# Editing a minibinder against ribose-5-phosphate isomerase B

The target is bacterial ribose-5-phosphate isomerase B.

Target sequence: MKEEFIYIGSDHGGFSLKQVIKDCLDRKGILYKDVGSDSAEIVRYPTYAEEVALAVSEHRATRGILICSTGIGMSIVANRFKGVRASLCTDSYMGKITRAHNDSNILCLGGKITGELEAVDILENWLTTEFEGGRHTISLGLIEELDCNGK

Starting binder sequence: GHRKLSPEEEEAVLRRYEAEFERLFREAGGDEARIVDAFLDLFEEVKRRYGKPVAYKFFNRVWQKIDLKDKELSRELMERFYEIKRQ

The predicted pose of the binder on its target:
Amino acid sequence: MKEEFIYIGSDHGGFSLKQVIKDCLDRKGILYKDVGSDSAEIVRYPTYAEEVALAVSEHRATRGILICSTGIGMSIVANRFKGVRASLCTDSYMGKITRAHNDSNILCLGGKITGELEAVDILENWLTTEFEGGRHTISLGLIEELDCNGK
Amino acid sequence: GHRKLSPEEEEAVLRRYEAEFERLFREAGGDEARIVDAFLDLFEEVKRRYGKPVAYKFFNRVWQKIDLKDKELSRELMERFYEIKRQ
Repeated sequence: MKEEFIYIGSDHGGFSLKQVIKDCLDRKGILYKDVGSDSAEIVRYPTYAEEVALAVSEHRATRGILICSTGIGMSIVANRFKGVRASLCTDSYMGKITRAHNDSNILCLGGKITGELEAVDILENWLTTEFEGGRHTISLGLIEELDCNGK
Repeated sequence: GHRKLSPEEEEAVLRRYEAEFERLFREAGGDEARIVDAFLDLFEEVKRRYGKPVAYKFFNRVWQKIDLKDKELSRELMERFYEIKRQ
């Protein structure tokens, strides 16, 4: 089994769902660092997206989880970082496929969009599904070329 | 008997063991080997008395506090945690 160290962050819109996700990680015995925010009070989501994305980009964390109201803003910011493949998932099939086909290393969720039960199903698939390799490696290579060309 | 706890009972257990670790941490006087041994001993005790999910929650809560202060110690504890899980 590979060692997991997950960075998790949210803004105010994702704060409540973040607690549900942390409880799930606790029950599974997966170590994580909660980078904030620490309350449901309004904060600016790019700060938390940056901290998680940088940790994944620099391999200080194995994967990341980012939660805001819809998850969209988190994915936009996180994908600005080299080597980050952040996926907004709204159902458990997406959680499975983004791992299997895209080797997703950051999961984005919408705390005002996705209910707690669906979010846990998404997380479980995203945590446990292996990257399939093969033809999907070609697509990842093209994405990495964008990083090397300064994009 | 059964070891299932209410949320309030679980929180009380976690707070009690966290306080005990803080006491042992202070007593160790910076001796990292003593800190590691104390934490792992408490983790095993929580696991024996309350089961794996409560013990994992205890580990995570203390480990995050250590990680804020001492990255080398937190890394060592992370490695030991996953070694234990693999057994």

All structures and effects on binding described here are computed with a model, not measured.

## 1. Methionine 78 to proline

Met78, in the binder's fourth helix, rests against the target's Phe5 and Leu31. With proline here, the mutant is predicted to bind better, and it becomes the parent sequence.

Pro78 touches only Phe5, while the binder's Tyr56, Trp63 and Asp67 gain contacts with target Leu31, Tyr32 and Lys33, respectively. Proline usually strains a helix, so any benefit may come from this repacking.

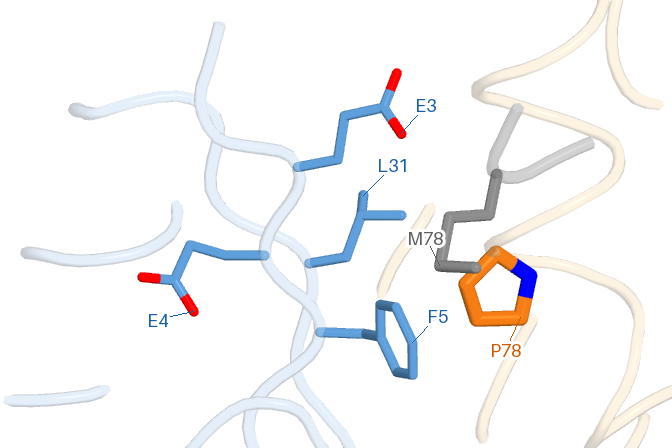
Methionine 78 to proline, with the old side chain gray, the new one orange, and target Glu3, Glu4, Phe5 and Leu31 blue. Throughout, dashed lines are the polar contacts of just the one model drawn; only those that persist from model to model count as bonds in the text.

## 2. Proline 78 to aspartate and phenylalanine 81 to methionine

In the fourth helix, Pro78 touches target Phe5, and Phe81 touches target Leu31. Predicted affinity decreases sharply, and both edits are dropped.

The model finds no reliable placement for this mutant. A charge beside hydrophobic target residues could be costly, but the two edits' effects cannot be separated.

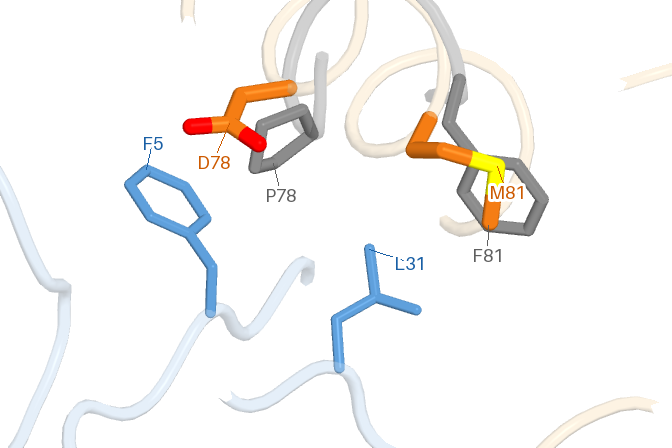
Proline 78 to aspartate and phenylalanine 81 to methionine, overlaid on the parent's pose beside target Phe5 and Leu31.

## 3. Tyrosine 56 to leucine

Tyr56, in the third helix, lies against target Asp26, Gly29 and Leu31. The mutant scores far below the parent sequence.

Leu56 makes no lasting contact, the binder shifts, and its Lys57 loses a salt bridge to target Asp23. New hydrogen bonds farther along the helix apparently do not compensate. The larger ring may help seat this end of the interface.

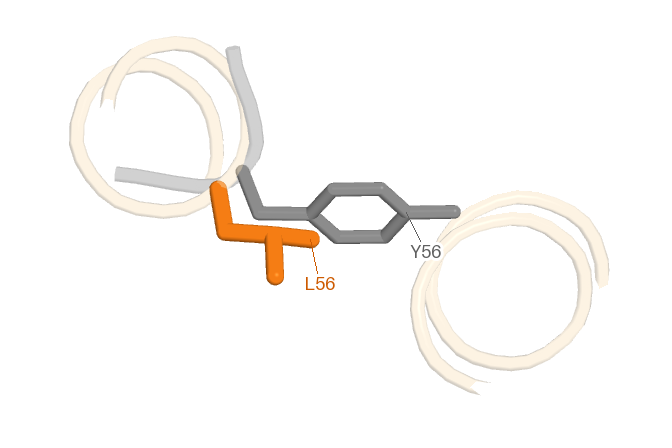
Tyrosine 56 to leucine, with the parent binder overlaid on the new pose.

## 4. Asparagine 60 to glutamine

From the third helix, Asn60 hydrogen-bonds to target Asp26 and the backbone of Ile30 and Tyr32, and also leans on Tyr32. The edit brings a large predicted loss.

No dependable complex emerges. Glutamine keeps the amide but adds a carbon, probably pushing it out of register with its partners.

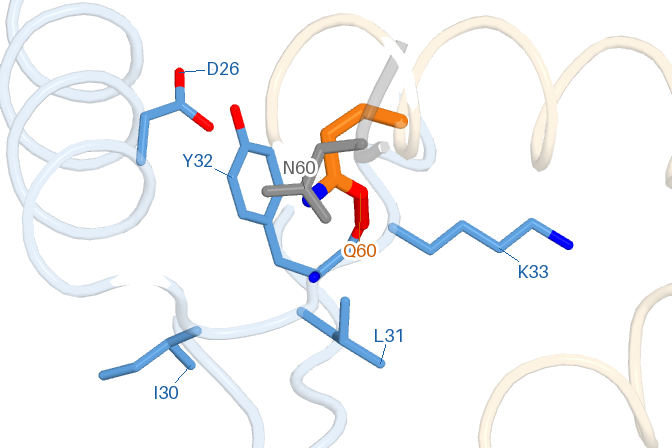
Asparagine 60 to glutamine, near target Asp26 and Ile30 through Lys33.

## 5. Asparagine 60 to leucine

This edit replaces the same link to target Asp26, Ile30 and Tyr32 with a nonpolar side chain of similar size. It is predicted to impair binding severely.

The binder's placement is again uncertain. Leucine's side chain cannot form hydrogen bonds, which suggests that size alone is not enough here.

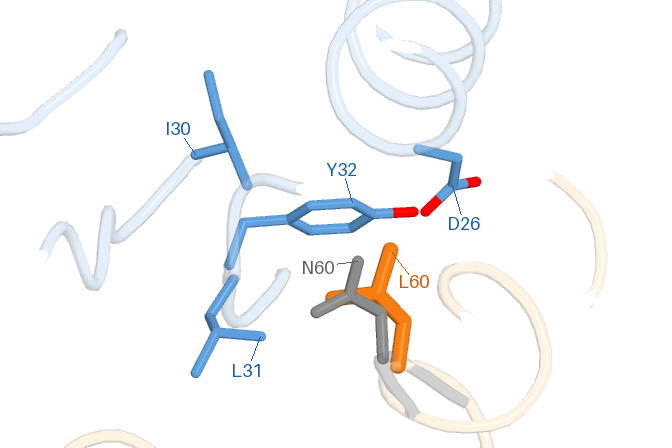
Asparagine 60 to leucine, overlaid on the parent's pose beside target Asp26, Ile30, Leu31 and Tyr32.

## 6. Lysine 52 to tyrosine

Lys52, in the third helix, only grazes the target from Asp26 to Gly29. The mutant is predicted to bind far worse.

Tyr52 finds no stable partner, and the binder's Tyr56 loses contact with target Asp26. Lysine's charge may suit that acidic neighbor, but the contacts do not explain so large an effect.

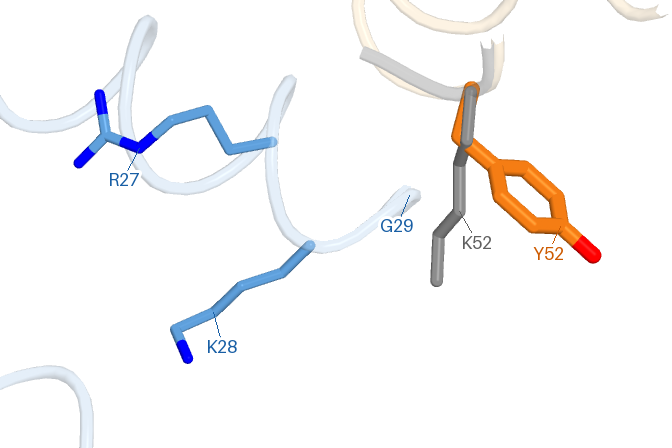
Lysine 52 to tyrosine, near target Arg27, Lys28 and Gly29.

## 7. Glutamine 64 to isoleucine

Gln64, in the third helix, touches target Asp34 and hydrogen-bonds to its backbone. Predicted affinity decreases.

Ile64 sits against target Lys33 and Asp34, but the hydrogen bond is gone. This strand seems to favor a polar partner over extra packing.

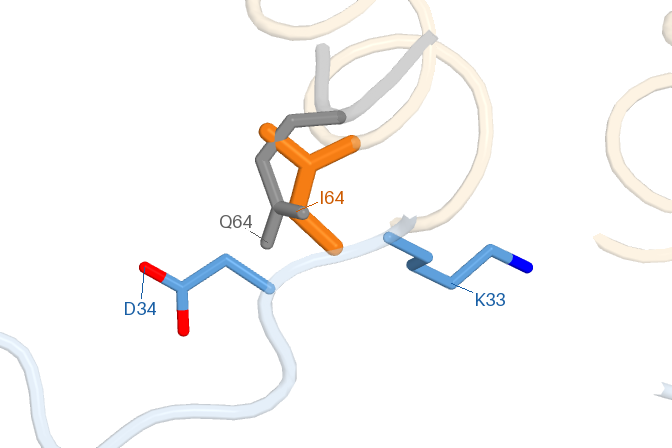
Glutamine 64 to isoleucine, beside target Lys33 and Asp34.

## 8. Phenylalanine 43 to leucine

Phe43 lies in the second helix and has no persistent contact with the target. The edit gives a predicted gain and joins Pro78 in the parent sequence.

Leu43 also stays off the interface. Elsewhere, the binder's Trp63 gains a hydrogen bond to the target's Tyr32 backbone, and its Gln64 and Pro78 reach target Lys33 and Leu31, respectively, while some other contacts lapse. The smaller side chain may let the helices settle differently.

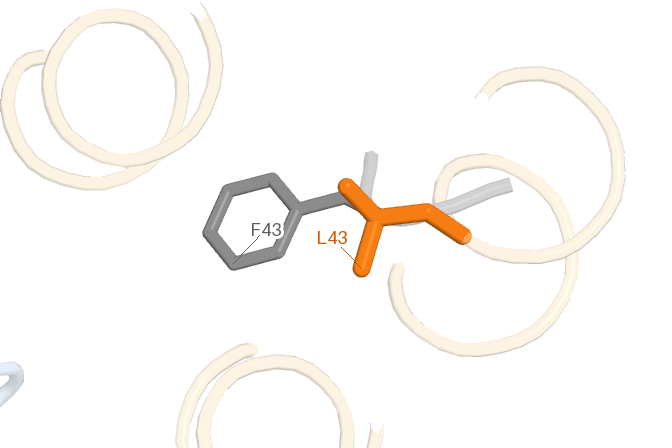
Phenylalanine 43 to leucine, with no target residue close enough to draw.

## 9. Glutamine 64 to tyrosine and tyrosine 82 to histidine

Gln64 touches target Lys33 and bonds to the Asp34 backbone. Tyr82, in the fourth helix, lies against target Glu3, Glu4 and Leu31, hydrogen-bonding to the backbone of the latter two. Together the edits are predicted to impair binding greatly.

The model cannot place this mutant with confidence. Backbone bonds may be disrupted at both sites, though neither edit can be singled out.

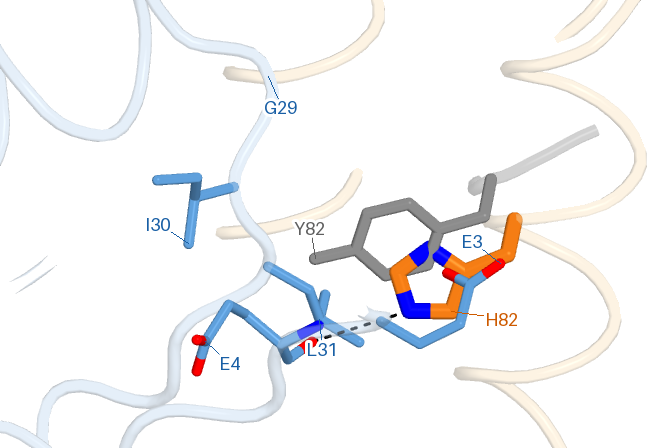
Tyrosine 82 to histidine, near target Glu3, Glu4 and Gly29 through Leu31.

## 10. Glutamine 64 to asparagine

Gln64, which meets target Lys33 and the Asp34 backbone, is shortened by one carbon. Predicted affinity is essentially unchanged, so the parent sequence keeps glutamine.

Asn64 hydrogen-bonds to the backbone of both target Tyr32 and Asp34, and leans on Tyr32 instead of Lys33. It appears to be an even trade.

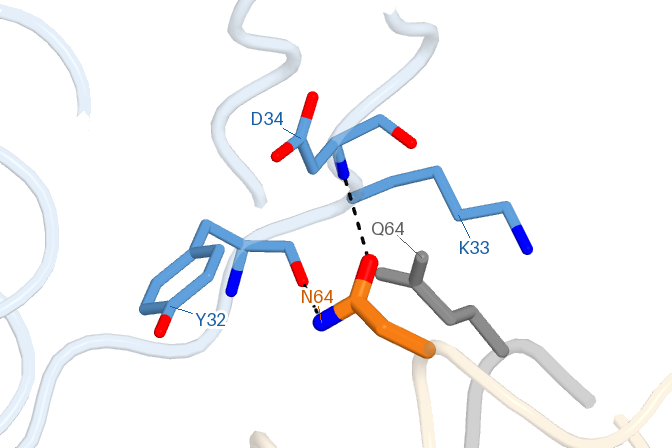
Glutamine 64 to asparagine, beside target Tyr32, Lys33 and Asp34.

## 11. Asparagine 60 to arginine

Asn60 still bonds to target Asp26 and the backbone of Ile30 and Tyr32. With arginine, the mutant scores far below the parent sequence.

Arg60 forms a salt bridge with Asp26 and a hydrogen bond to Tyr32, but gives up both backbone bonds. The binder's Lys57 also loses its salt bridge to target Asp23. Complementary charge seems a poor substitute for the short amide's fit.

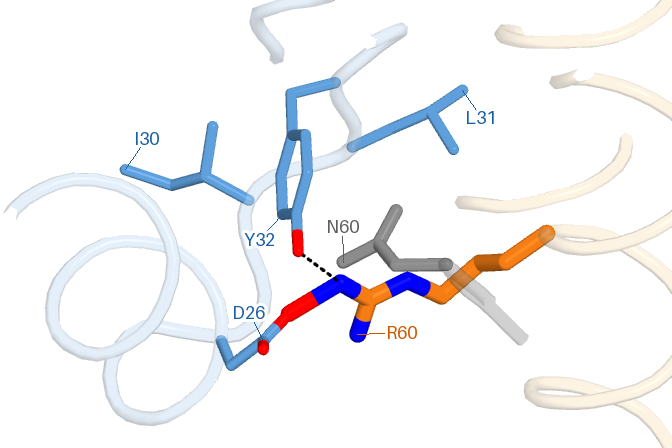
Asparagine 60 to arginine, near target Asp26, Ile30, Leu31 and Tyr32.

## 12. Glutamine 64 to asparagine and proline 78 to methionine

Gln64 contacts target Lys33 and the Asp34 backbone, while Pro78 now touches only target Leu31. This mutant is predicted to bind better, and both edits enter the parent sequence.

Asn64 bonds to the target backbone at Tyr32 and Asp34, and Met78 covers both Phe5 and Leu31 of the target. Asn64 alone is neutral in mutant 10, so restoring methionine seems to help, possibly in concert with it. Since mutant 1 favors the opposite swap, the preference at position 78 probably depends on the surrounding sequence.

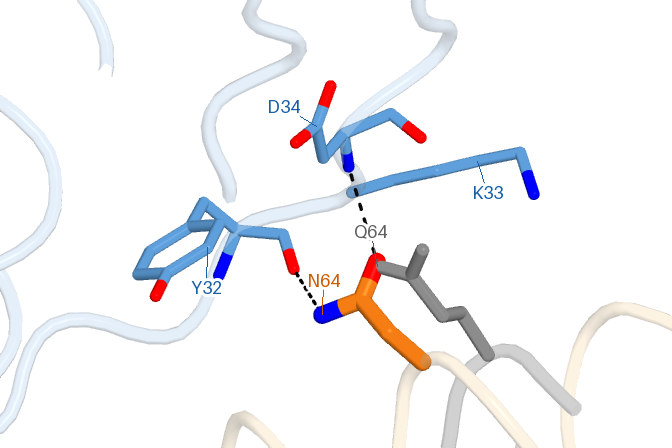
Glutamine 64 to asparagine in the double mutant, beside target Tyr32, Lys33 and Asp34.

## 13. Tyrosine 82 to arginine

Tyr82 rests on target Glu3 and Leu31 and bonds to the backbone of Glu4 and Leu31. A large predicted loss follows.

Arg82 makes a salt bridge with Glu3 but loses the Leu31 packing and both backbone bonds. Tyrosine's ring and hydroxyl likely do two jobs that one exposed charge pair cannot replace.

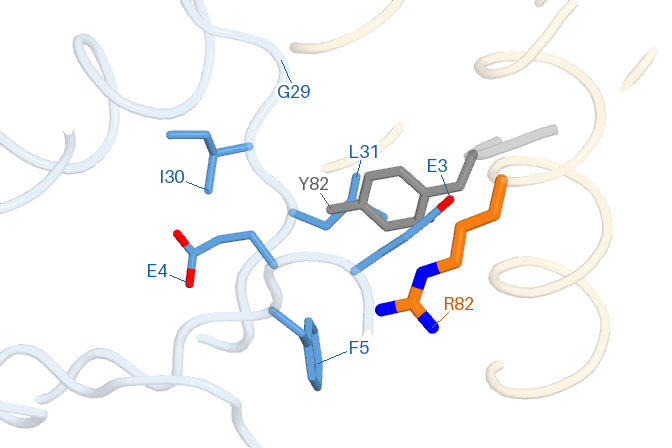
Tyrosine 82 to arginine, near target Glu3 through Phe5 and Gly29 through Leu31.

## 14. Tryptophan 63 to isoleucine

Trp63, in the third helix, spans target Phe5, Leu31 and Lys33. Predicted affinity decreases steeply.

Ile63 merely brushes target Tyr32. The binder moves, bringing its Tyr56 to target Glu3 and parting its Lys57 from target Asp23. Isoleucine is hydrophobic too, but presumably too small to cover this patch.

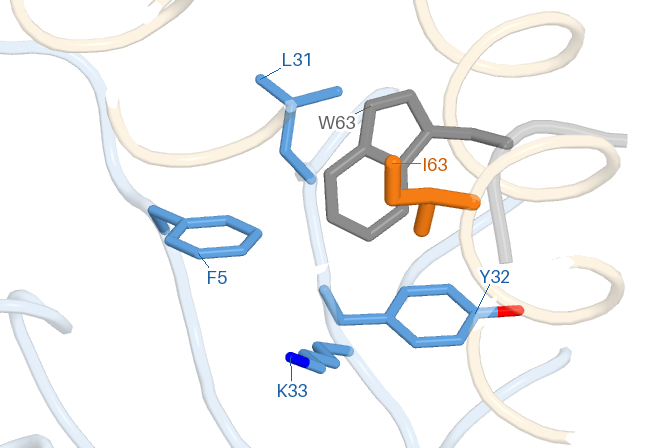
Tryptophan 63 to isoleucine, near target Phe5, Leu31, Tyr32 and Lys33.

## 15. Arginine 75 to lysine

Arg75, in the fourth helix, has no consistent partner on the target. The mutant scores about level with the parent sequence and is not kept.

Lys75 has no partner either, and keeping the charge probably leaves its surroundings undisturbed.

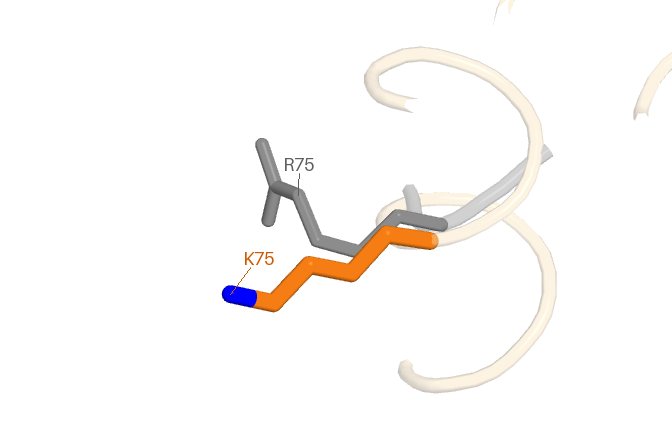
Arginine 75 to lysine, with no target residue close enough to draw.

## 16. Asparagine 60 to glutamine

The edit from mutant 4 is now made alongside Leu43, Asn64 and Met78. Here Asn60 bonds to target Asp26, Ile30 and Tyr32 and touches Leu31. The mutant is predicted to bind far worse.

Gln60 keeps the packing and the Tyr32 backbone bond but loses the bonds to Asp26 and Ile30. The binder's Asn64 also loses its bond to target Asp34. Again, the extra length is the likely cause.

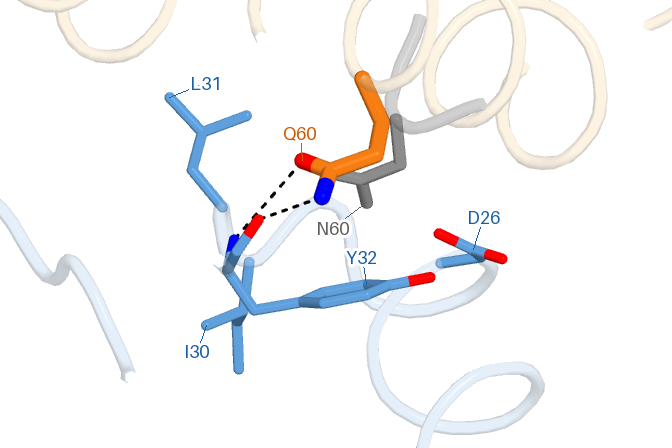
Asparagine 60 to glutamine, beside target Asp26, Ile30, Leu31 and Tyr32.

## The resulting design and what the target favors

Mutant 12 is the best overall and is predicted to bind far better than the starting binder. It carries two net edits: phenylalanine 43 to leucine and glutamine 64 to asparagine.

Final binder sequence: GHRKLSPEEEEAVLRRYEAEFERLFREAGGDEARIVDAFLDLLEEVKRRYGKPVAYKFFNRVWNKIDLKDKELSRELMERFYEIKRQ

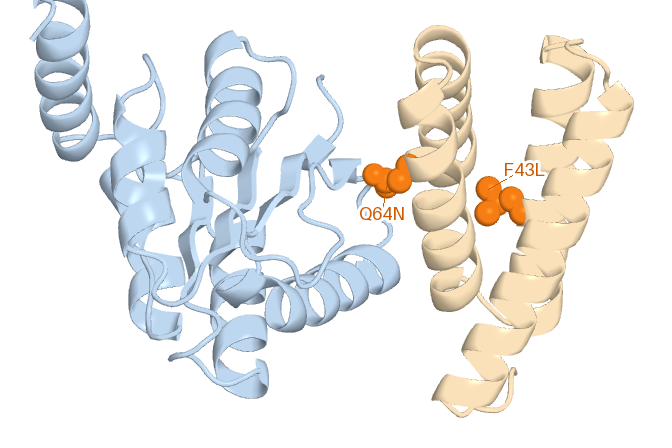
The final complex, with the target pale blue, the binder pale orange, and side chains that differ from the start as orange spheres.

The predictions favor a binder whose third and fourth helices hydrogen-bond to the target's backbone from Ile30 to Asp34 and cover its hydrophobic Phe5 and Leu31. On the binder, that means asparagine at 60, an amide at 64, and large aromatic side chains at Tyr56, Trp63 and Tyr82. Position 78 accepts methionine or proline depending on context, and leucine at 43 appears to help indirectly. Lys52 is worth keeping, and the best design retains salt bridges from Lys57 and Asp67 to target Asp23 and Lys33, though neither is tested directly.

The predictions argue against lengthening Asn60, making position 60 or 64 nonpolar, replacing the rings at 56 or 63 with smaller aliphatic side chains, and trading backbone hydrogen bonds for a salt bridge.